Nanobody substitutions against an ArnR1-like winged helix-turn-helix protein

The surface covered by this nanobody is a largely hydrophobic patch of helices and adjoining loops on an ArnR1-like winged helix-turn-helix domain-containing protein from Nitrososphaera. All structures and binding effects here come from computation, not experiment.

Target: MREMIKNRSRQQIISSILEEAEGKGGAKKTAIMYGAYLSVSQLNGYLDLLKENGMLEYTTETRCYHTTEKGANFRKVYDEVAQVLRPKEGRFR

Starting nanobody: QVQLVESGGGLVQAGGSLRLSCAASGSSSSILAIGWYRQAPGKQRELVAAILGILFPLYADSVKGRFTLSRDNAKNTVYLQMNSLKPEDTAVYYCNVLNGTGYWGQGTQVTVSS

Numbering runs sequentially along each chain. Substituted residues belong to the binder, and the residues they touch belong to the target. Each mutant is built on and compared with the reference, the best design so far.

Problem. CDR1's S29 has no steady contact. In CDR2, I54 packs against target I14, L49 and L50, and F56 grazes R10 and Q11. Can S29->V/I54->L/F56->L out-bind the reference?

Solution. No, it is predicted to tie. V29 stays unengaged, L54 meets target L49, N53 and M55, and L56 forms a backbone hydrogen bond to Q11. The changes may offset one another.

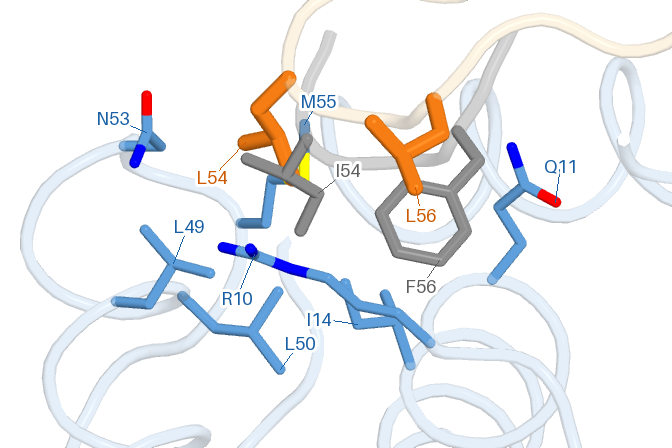
I54->L/F56->L near target Q11 and L49, with old side chains gray, new ones orange and target residues blue. These views use one predicted model apiece and draw its polar contacts as dashes; the discussion ignores those that don't recur across predictions.

Problem. Beside I54, binder L55 touches target Q11, I14 and Y78. Would I54->M/L55->G count as affinity maturation?

Solution. No, predicted affinity stays flat. M54 adds target N53 and M55 to isoleucine's contacts, while G55 makes none consistently. The leucine may be dispensable, or methionine may compensate.

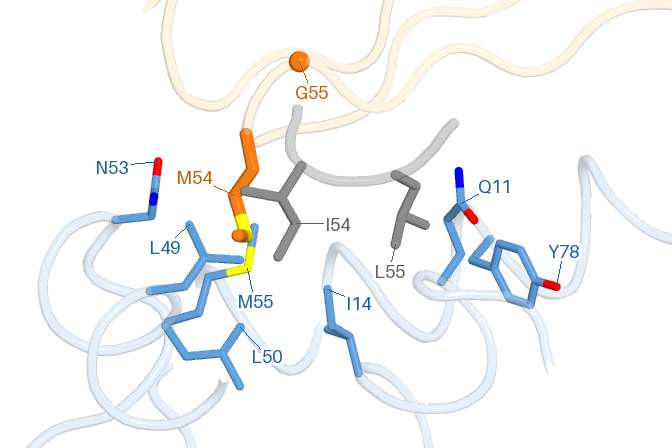
I54->M/L55->G near target I14, L49 and Y78.

Problem. CDR1's L32 has no steady contact. In CDR2, A50 grazes target V81 and L85, and L52 rests on F74, V77 and Y78. Does L32->S/A50->S/L52->G undermine the reference's binding?

Solution. Yes, predicted binding suffers, and no reliable pose emerges. Removing leucine from an aromatic patch is a plausible cause.

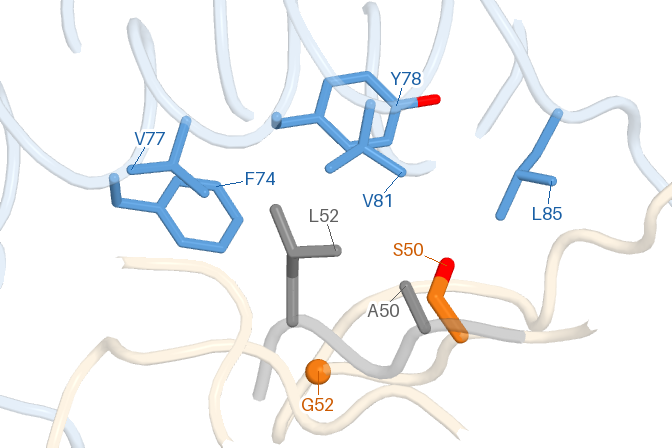
L52->G/A50->S near target F74, Y78 and V81.

Problem. Binder L55 touches target Q11, I14 and Y78, P57 skims R86 through K88, and Y59 lies against K88 with a backbone hydrogen bond to R86. Would L55->Q/P57->S/Y59->M bind better or worse?

Solution. Worse, by prediction, with an uncertain pose. Losing proline may loosen CDR2, but no contacts are available to test that.

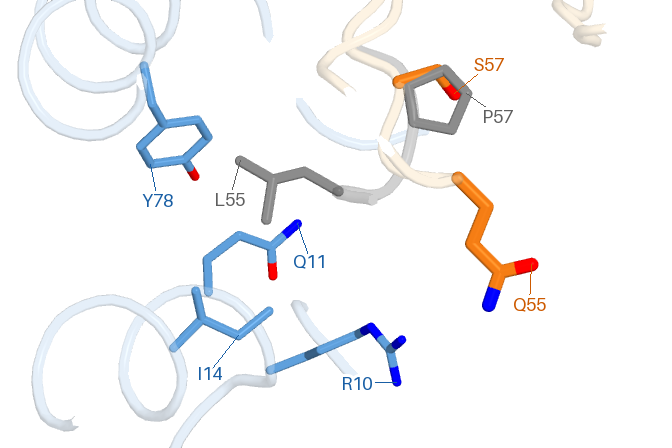
L55->Q/P57->S laid onto the earlier pose, near target Q11 and Y78.

Problem. Binder I54 contacts target I14, L49 and L50, while CDR2's L58 contacts Y78 and L85 through P87. Should I54->Q/L58->I leave binding intact or change it?

Solution. Expect a change for the worse, with no dependable pose. Polar glutamine may suit its hydrophobic neighbors poorly, or isoleucine's branch near the backbone may fit badly.

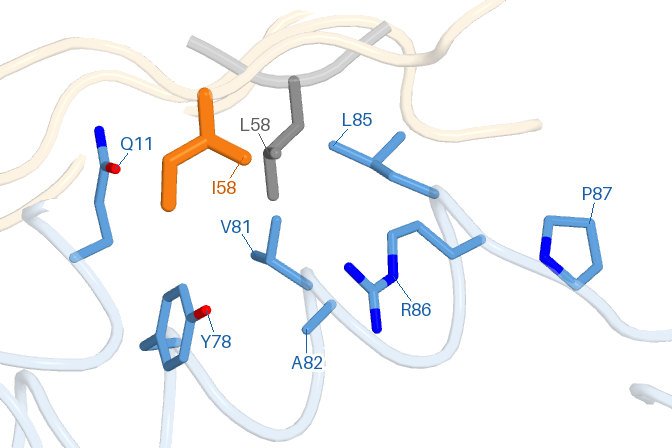
L58->I near target Y78 and L85.

Problem. I54 and L58 still hold those contacts, and CDR3's N99 touches target V77. Is binding enhanced by I54->F/L58->M/N99->L?

Solution. No, predicted binding is essentially unaltered. F54 meets target L49, N53 and M55, M58 meets Y78 and V81, and L99 adds N73. New packing may be offset by binder Y59 losing its hydrogen bond to R86.

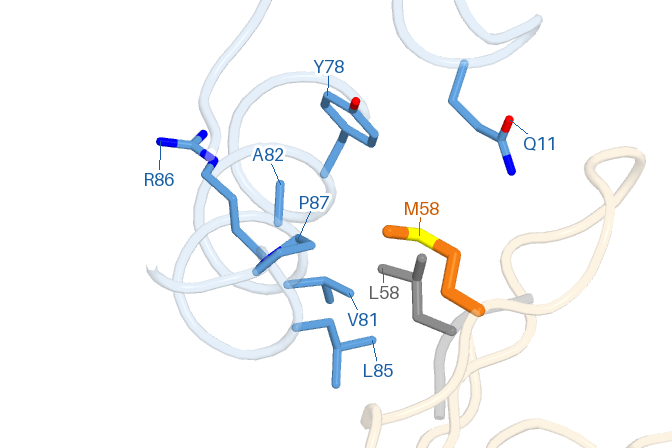
L58->M near target Y78 and V81.

Problem. Binder L55 touches target Q11, I14 and Y78, and Y59 engages R86 and K88. Can L55->V/Y59->F out-bind the reference?

Solution. No, the prediction is a tie. V55 touches Q11 and F74, and F59 keeps tyrosine's contacts, understandably, since a backbone hydrogen bond needs no hydroxyl.

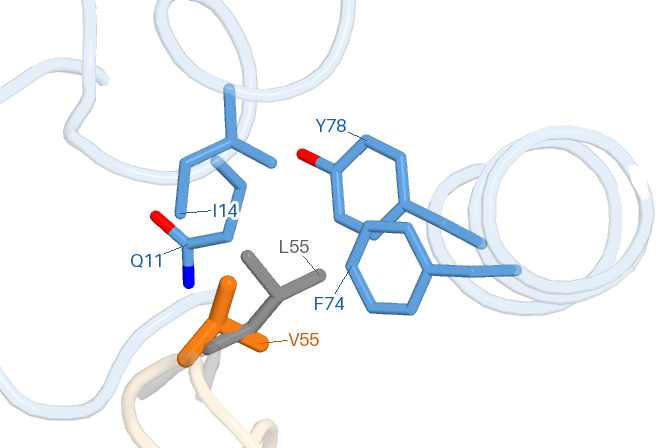
L55->V near target Q11 and F74.

Problem. Binder S29 is unengaged, and L58 lies against target Y78 and L85 through P87. Would S29->Q/L58->V mature affinity?

Solution. No, predicted affinity erodes and the pose is unresolved. Valine, like isoleucine, branches at its beta carbon, a shape position 58 may reject.

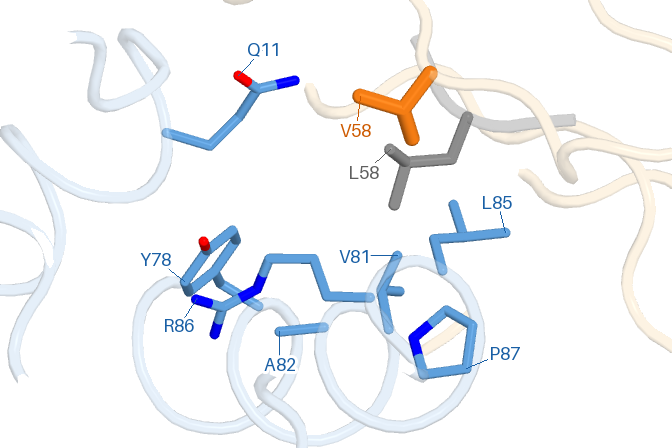
L58->V near target Y78 and L85.

Problem. CDR1's I31 has no steady contact, and F56 grazes target R10 and Q11. Does I31->D/F56->L undermine the reference?

Solution. No, it is predicted to build on it and becomes the reference. D31 forms a salt bridge with target K70, and L56 packs against Q11 with a backbone hydrogen bond. F56->L appeared earlier in a tie, which hints at the charge pair without isolating it.

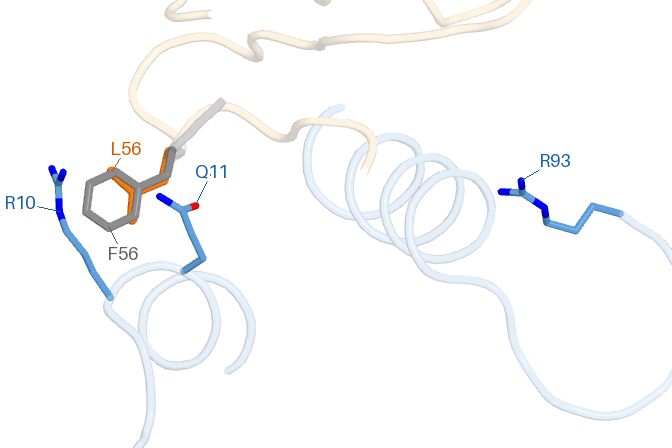
F56->L near target R10 and Q11.

Problem. Binder L55 touches target Q11, I14 and Y78, L58 now touches Y78, V81 and A82, and N99 grazes N73. Would L55->G/L58->M/N99->G bind better or worse?

Solution. Better; predicted binding improves, and all three carry forward. The glycines contribute little contact, while M58 adds Q11. Binder L47 and A50 gain V84 and V81 respectively. Flexible methionine and smaller neighbors may allow closer seating.

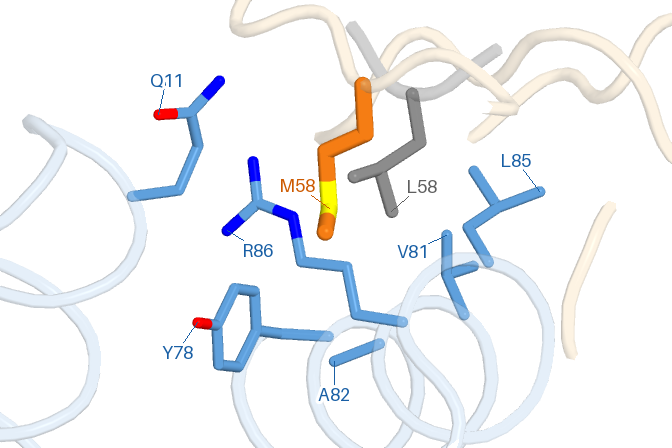
L58->M near target Q11, Y78 and A82.

Problem. Binder L52 rests on target F74 and Y78, P57 has a backbone hydrogen bond to Q11, and M58 spans Q11, Y78, V81 and A82. Should L52->F/P57->S/M58->A leave binding intact?

Solution. No, expect a large change for the worse. F52 adds V77 and V81, and S57 keeps the bond, but A58 scarcely reaches the target. Losing methionine's packing probably outweighs the gains.

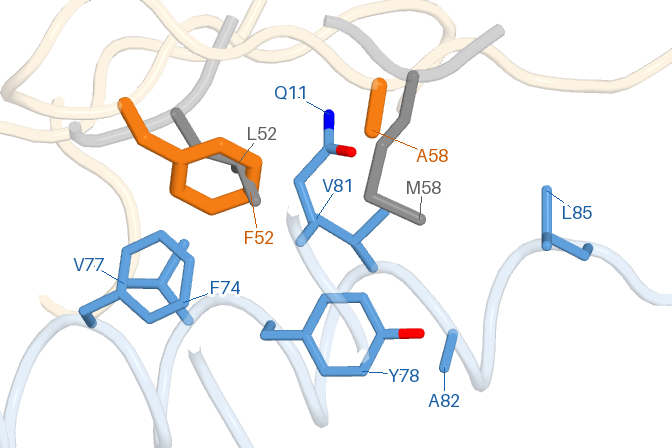
L52->F/M58->A near target F74, Y78 and V81.

Problem. CDR2's G53 grazes target F74, and I54 now touches target L49, N53 and M55. Is binding enhanced by G53->L/I54->L?

Solution. Yes, enhanced in the model, making this the reference. Binder L53 packs against K70 and F74, and L54 keeps isoleucine's partners, though D31 slips from K70. Filling the space beside glycine is the likely benefit.

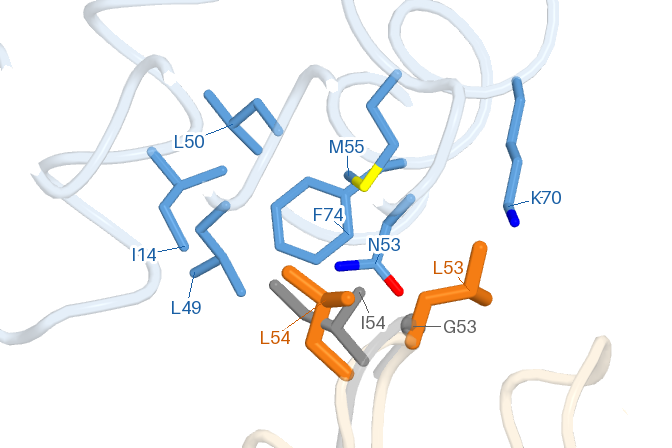
I54->L/G53->L near target L49, K70 and F74.

Problem. Binder L53 touches target K70 and F74, L54 touches L49, N53 and M55, and L56 touches Q11 and F74. Can L53->I/L54->Y/L56->F out-bind the reference?

Solution. No, it is predicted to fall far short. I53 trades K70 for M55, Y54 adds I14 and a hydrogen bond to N53, and F56 retains only a backbone bond to Q11. Binder P57 and M58 lose Q11, suggesting the rings displace the loop.

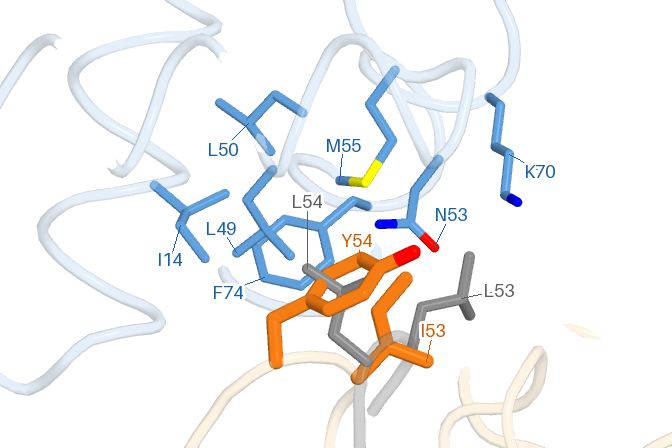
L54->Y/L53->I near target N53, M55 and F74.

Problem. Binder A50 touches target V81, and M58 spans Q11, Y78, V81 and A82. Would A50->I/M58->L mature affinity?

Solution. No, predicted affinity erodes sharply. I50 gains no partners, L58 loses Q11 and A82, and binder K64 approaches the like-charged R86. Extra bulk at 50 may unseat the binder.

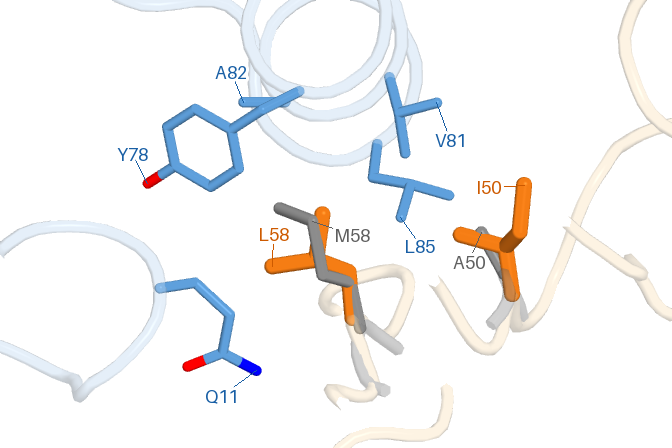
M58->L/A50->I near target Y78 and V81.

Problem. Binder L54 touches target L49, N53 and M55, and CDR3's L98 covers V77 and V81. Does L54->I/L98->G undermine the reference?

Solution. Yes, severely by prediction, leaving no trustworthy pose. Earlier references carried I54, so uncovering the two valines is the likelier cause.

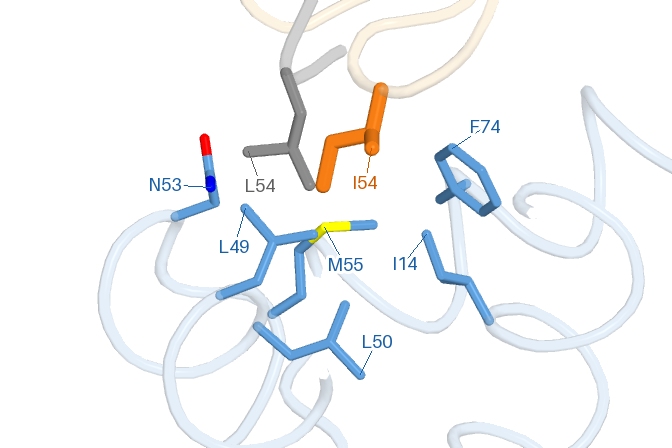
L54->I near target L49 and M55.

Problem. Binder L52 rests on target F74 and Y78, and L56 on Q11 and F74. Would L52->I/L56->I bind better or worse?

Solution. Much worse, the model predicts. I56 keeps both partners, but I52 loses Y78, and binder P57 and M58 lose Q11. Shape apparently matters even between isomers.

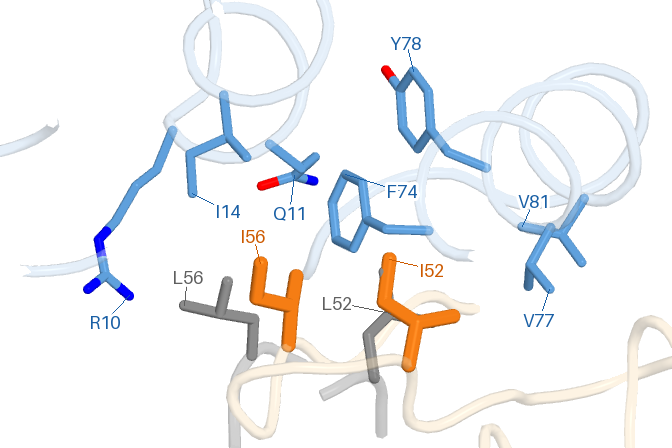
L52->I/L56->I near target Q11, F74 and Y78.

Problem. Binder L54 touches target L49, N53 and M55, and G99 skims V77 and E80. Should L54->M/G99->L leave binding intact?

Solution. No, expect a change for the worse. M54 adds target L50, and L99 packs against K76, V77 and E80. These added contacts do not explain the decline.

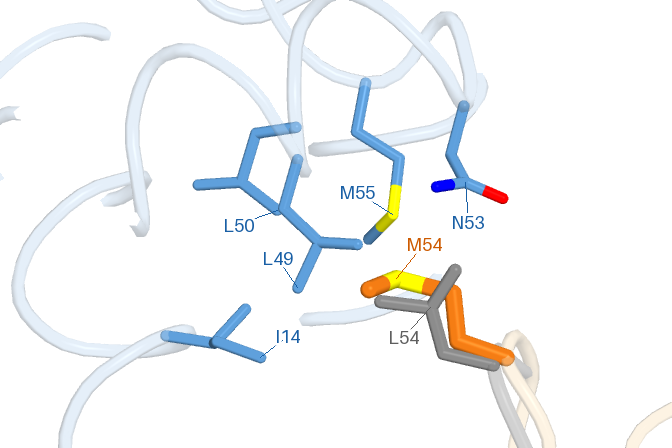
L54->M near target L49 and L50.

Problem. Binder D31 now only grazes target K70, while L52 rests on F74 and Y78. Is binding enhanced by D31->Q/L52->V?

Solution. No, predicted binding is greatly diminished. Q31 hydrogen-bonds to K70, but V52 loses Y78 and binder L56 loses F74. Valine's shorter reach, the lost charge, or both may be responsible.

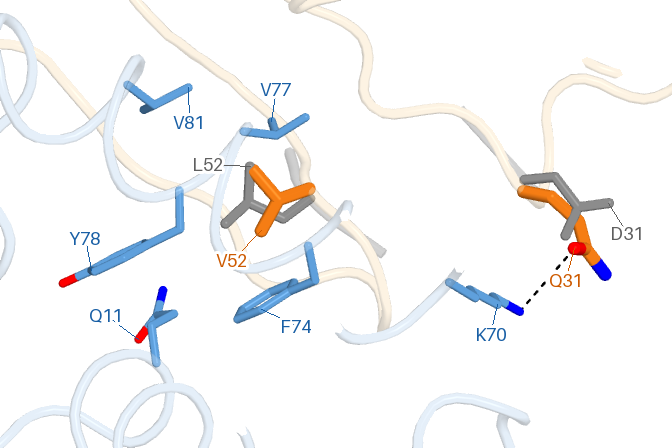
L52->V/D31->Q near target K70, F74 and Y78.

Problem. Binder L56 touches target Q11 and F74, and G99 skims V77 and E80. Can L56->V/G99->Q out-bind the reference?

Solution. No, it falls far short in the prediction. V56 loses F74, probably for lack of reach, and Q99 packs against V77, so either could be at fault.

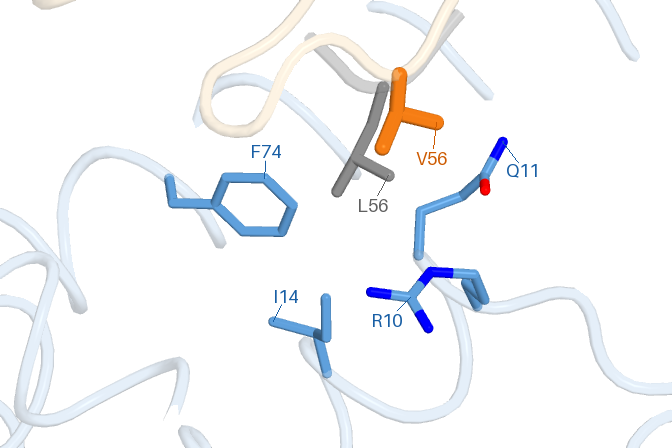
L56->V near target Q11 and F74.

The best design carries I31->D/G53->L/I54->L/L55->G/F56->L/L58->M/N99->G. It is predicted to bind far better than the start, with a confidently modelled interface.

Final nanobody: QVQLVESGGGLVQAGGSLRLSCAASGSSSSDLAIGWYRQAPGKQRELVAAILLLGLPMYADSVKGRFTLSRDNAKNTVYLQMNSLKPEDTAVYYCNVLGGTGYWGQGTQVTVSS

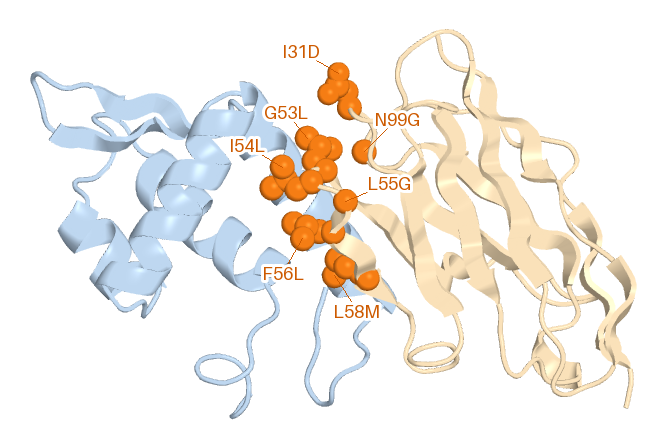
The final complex, target pale blue and binder pale orange, with changed side chains as orange spheres.

The predictions favor aliphatic side chains along the target's helices, chiefly from CDR2. They favor binder leucines at 52 against F74 and Y78, at 53 against K70 and F74, at 54 against L49, N53 and M55, and at 56 against Q11 and F74. Methionine at 58 spans Q11, Y78, V81 and A82, and P57 adds a backbone hydrogen bond to Q11. Binder L47, A50 and L98 cover the stretch from target V77 to L85. Glycine suffices at 55 and 99, and aspartate at 31 may complement K70, though its salt bridge does not persist.

The predictions disfavor beta-branched residues at 52, 56 and 58, truncation at 52, 58 or 98, and extra bulk at 50. Because substitutions came in groups, these preferences remain inferences.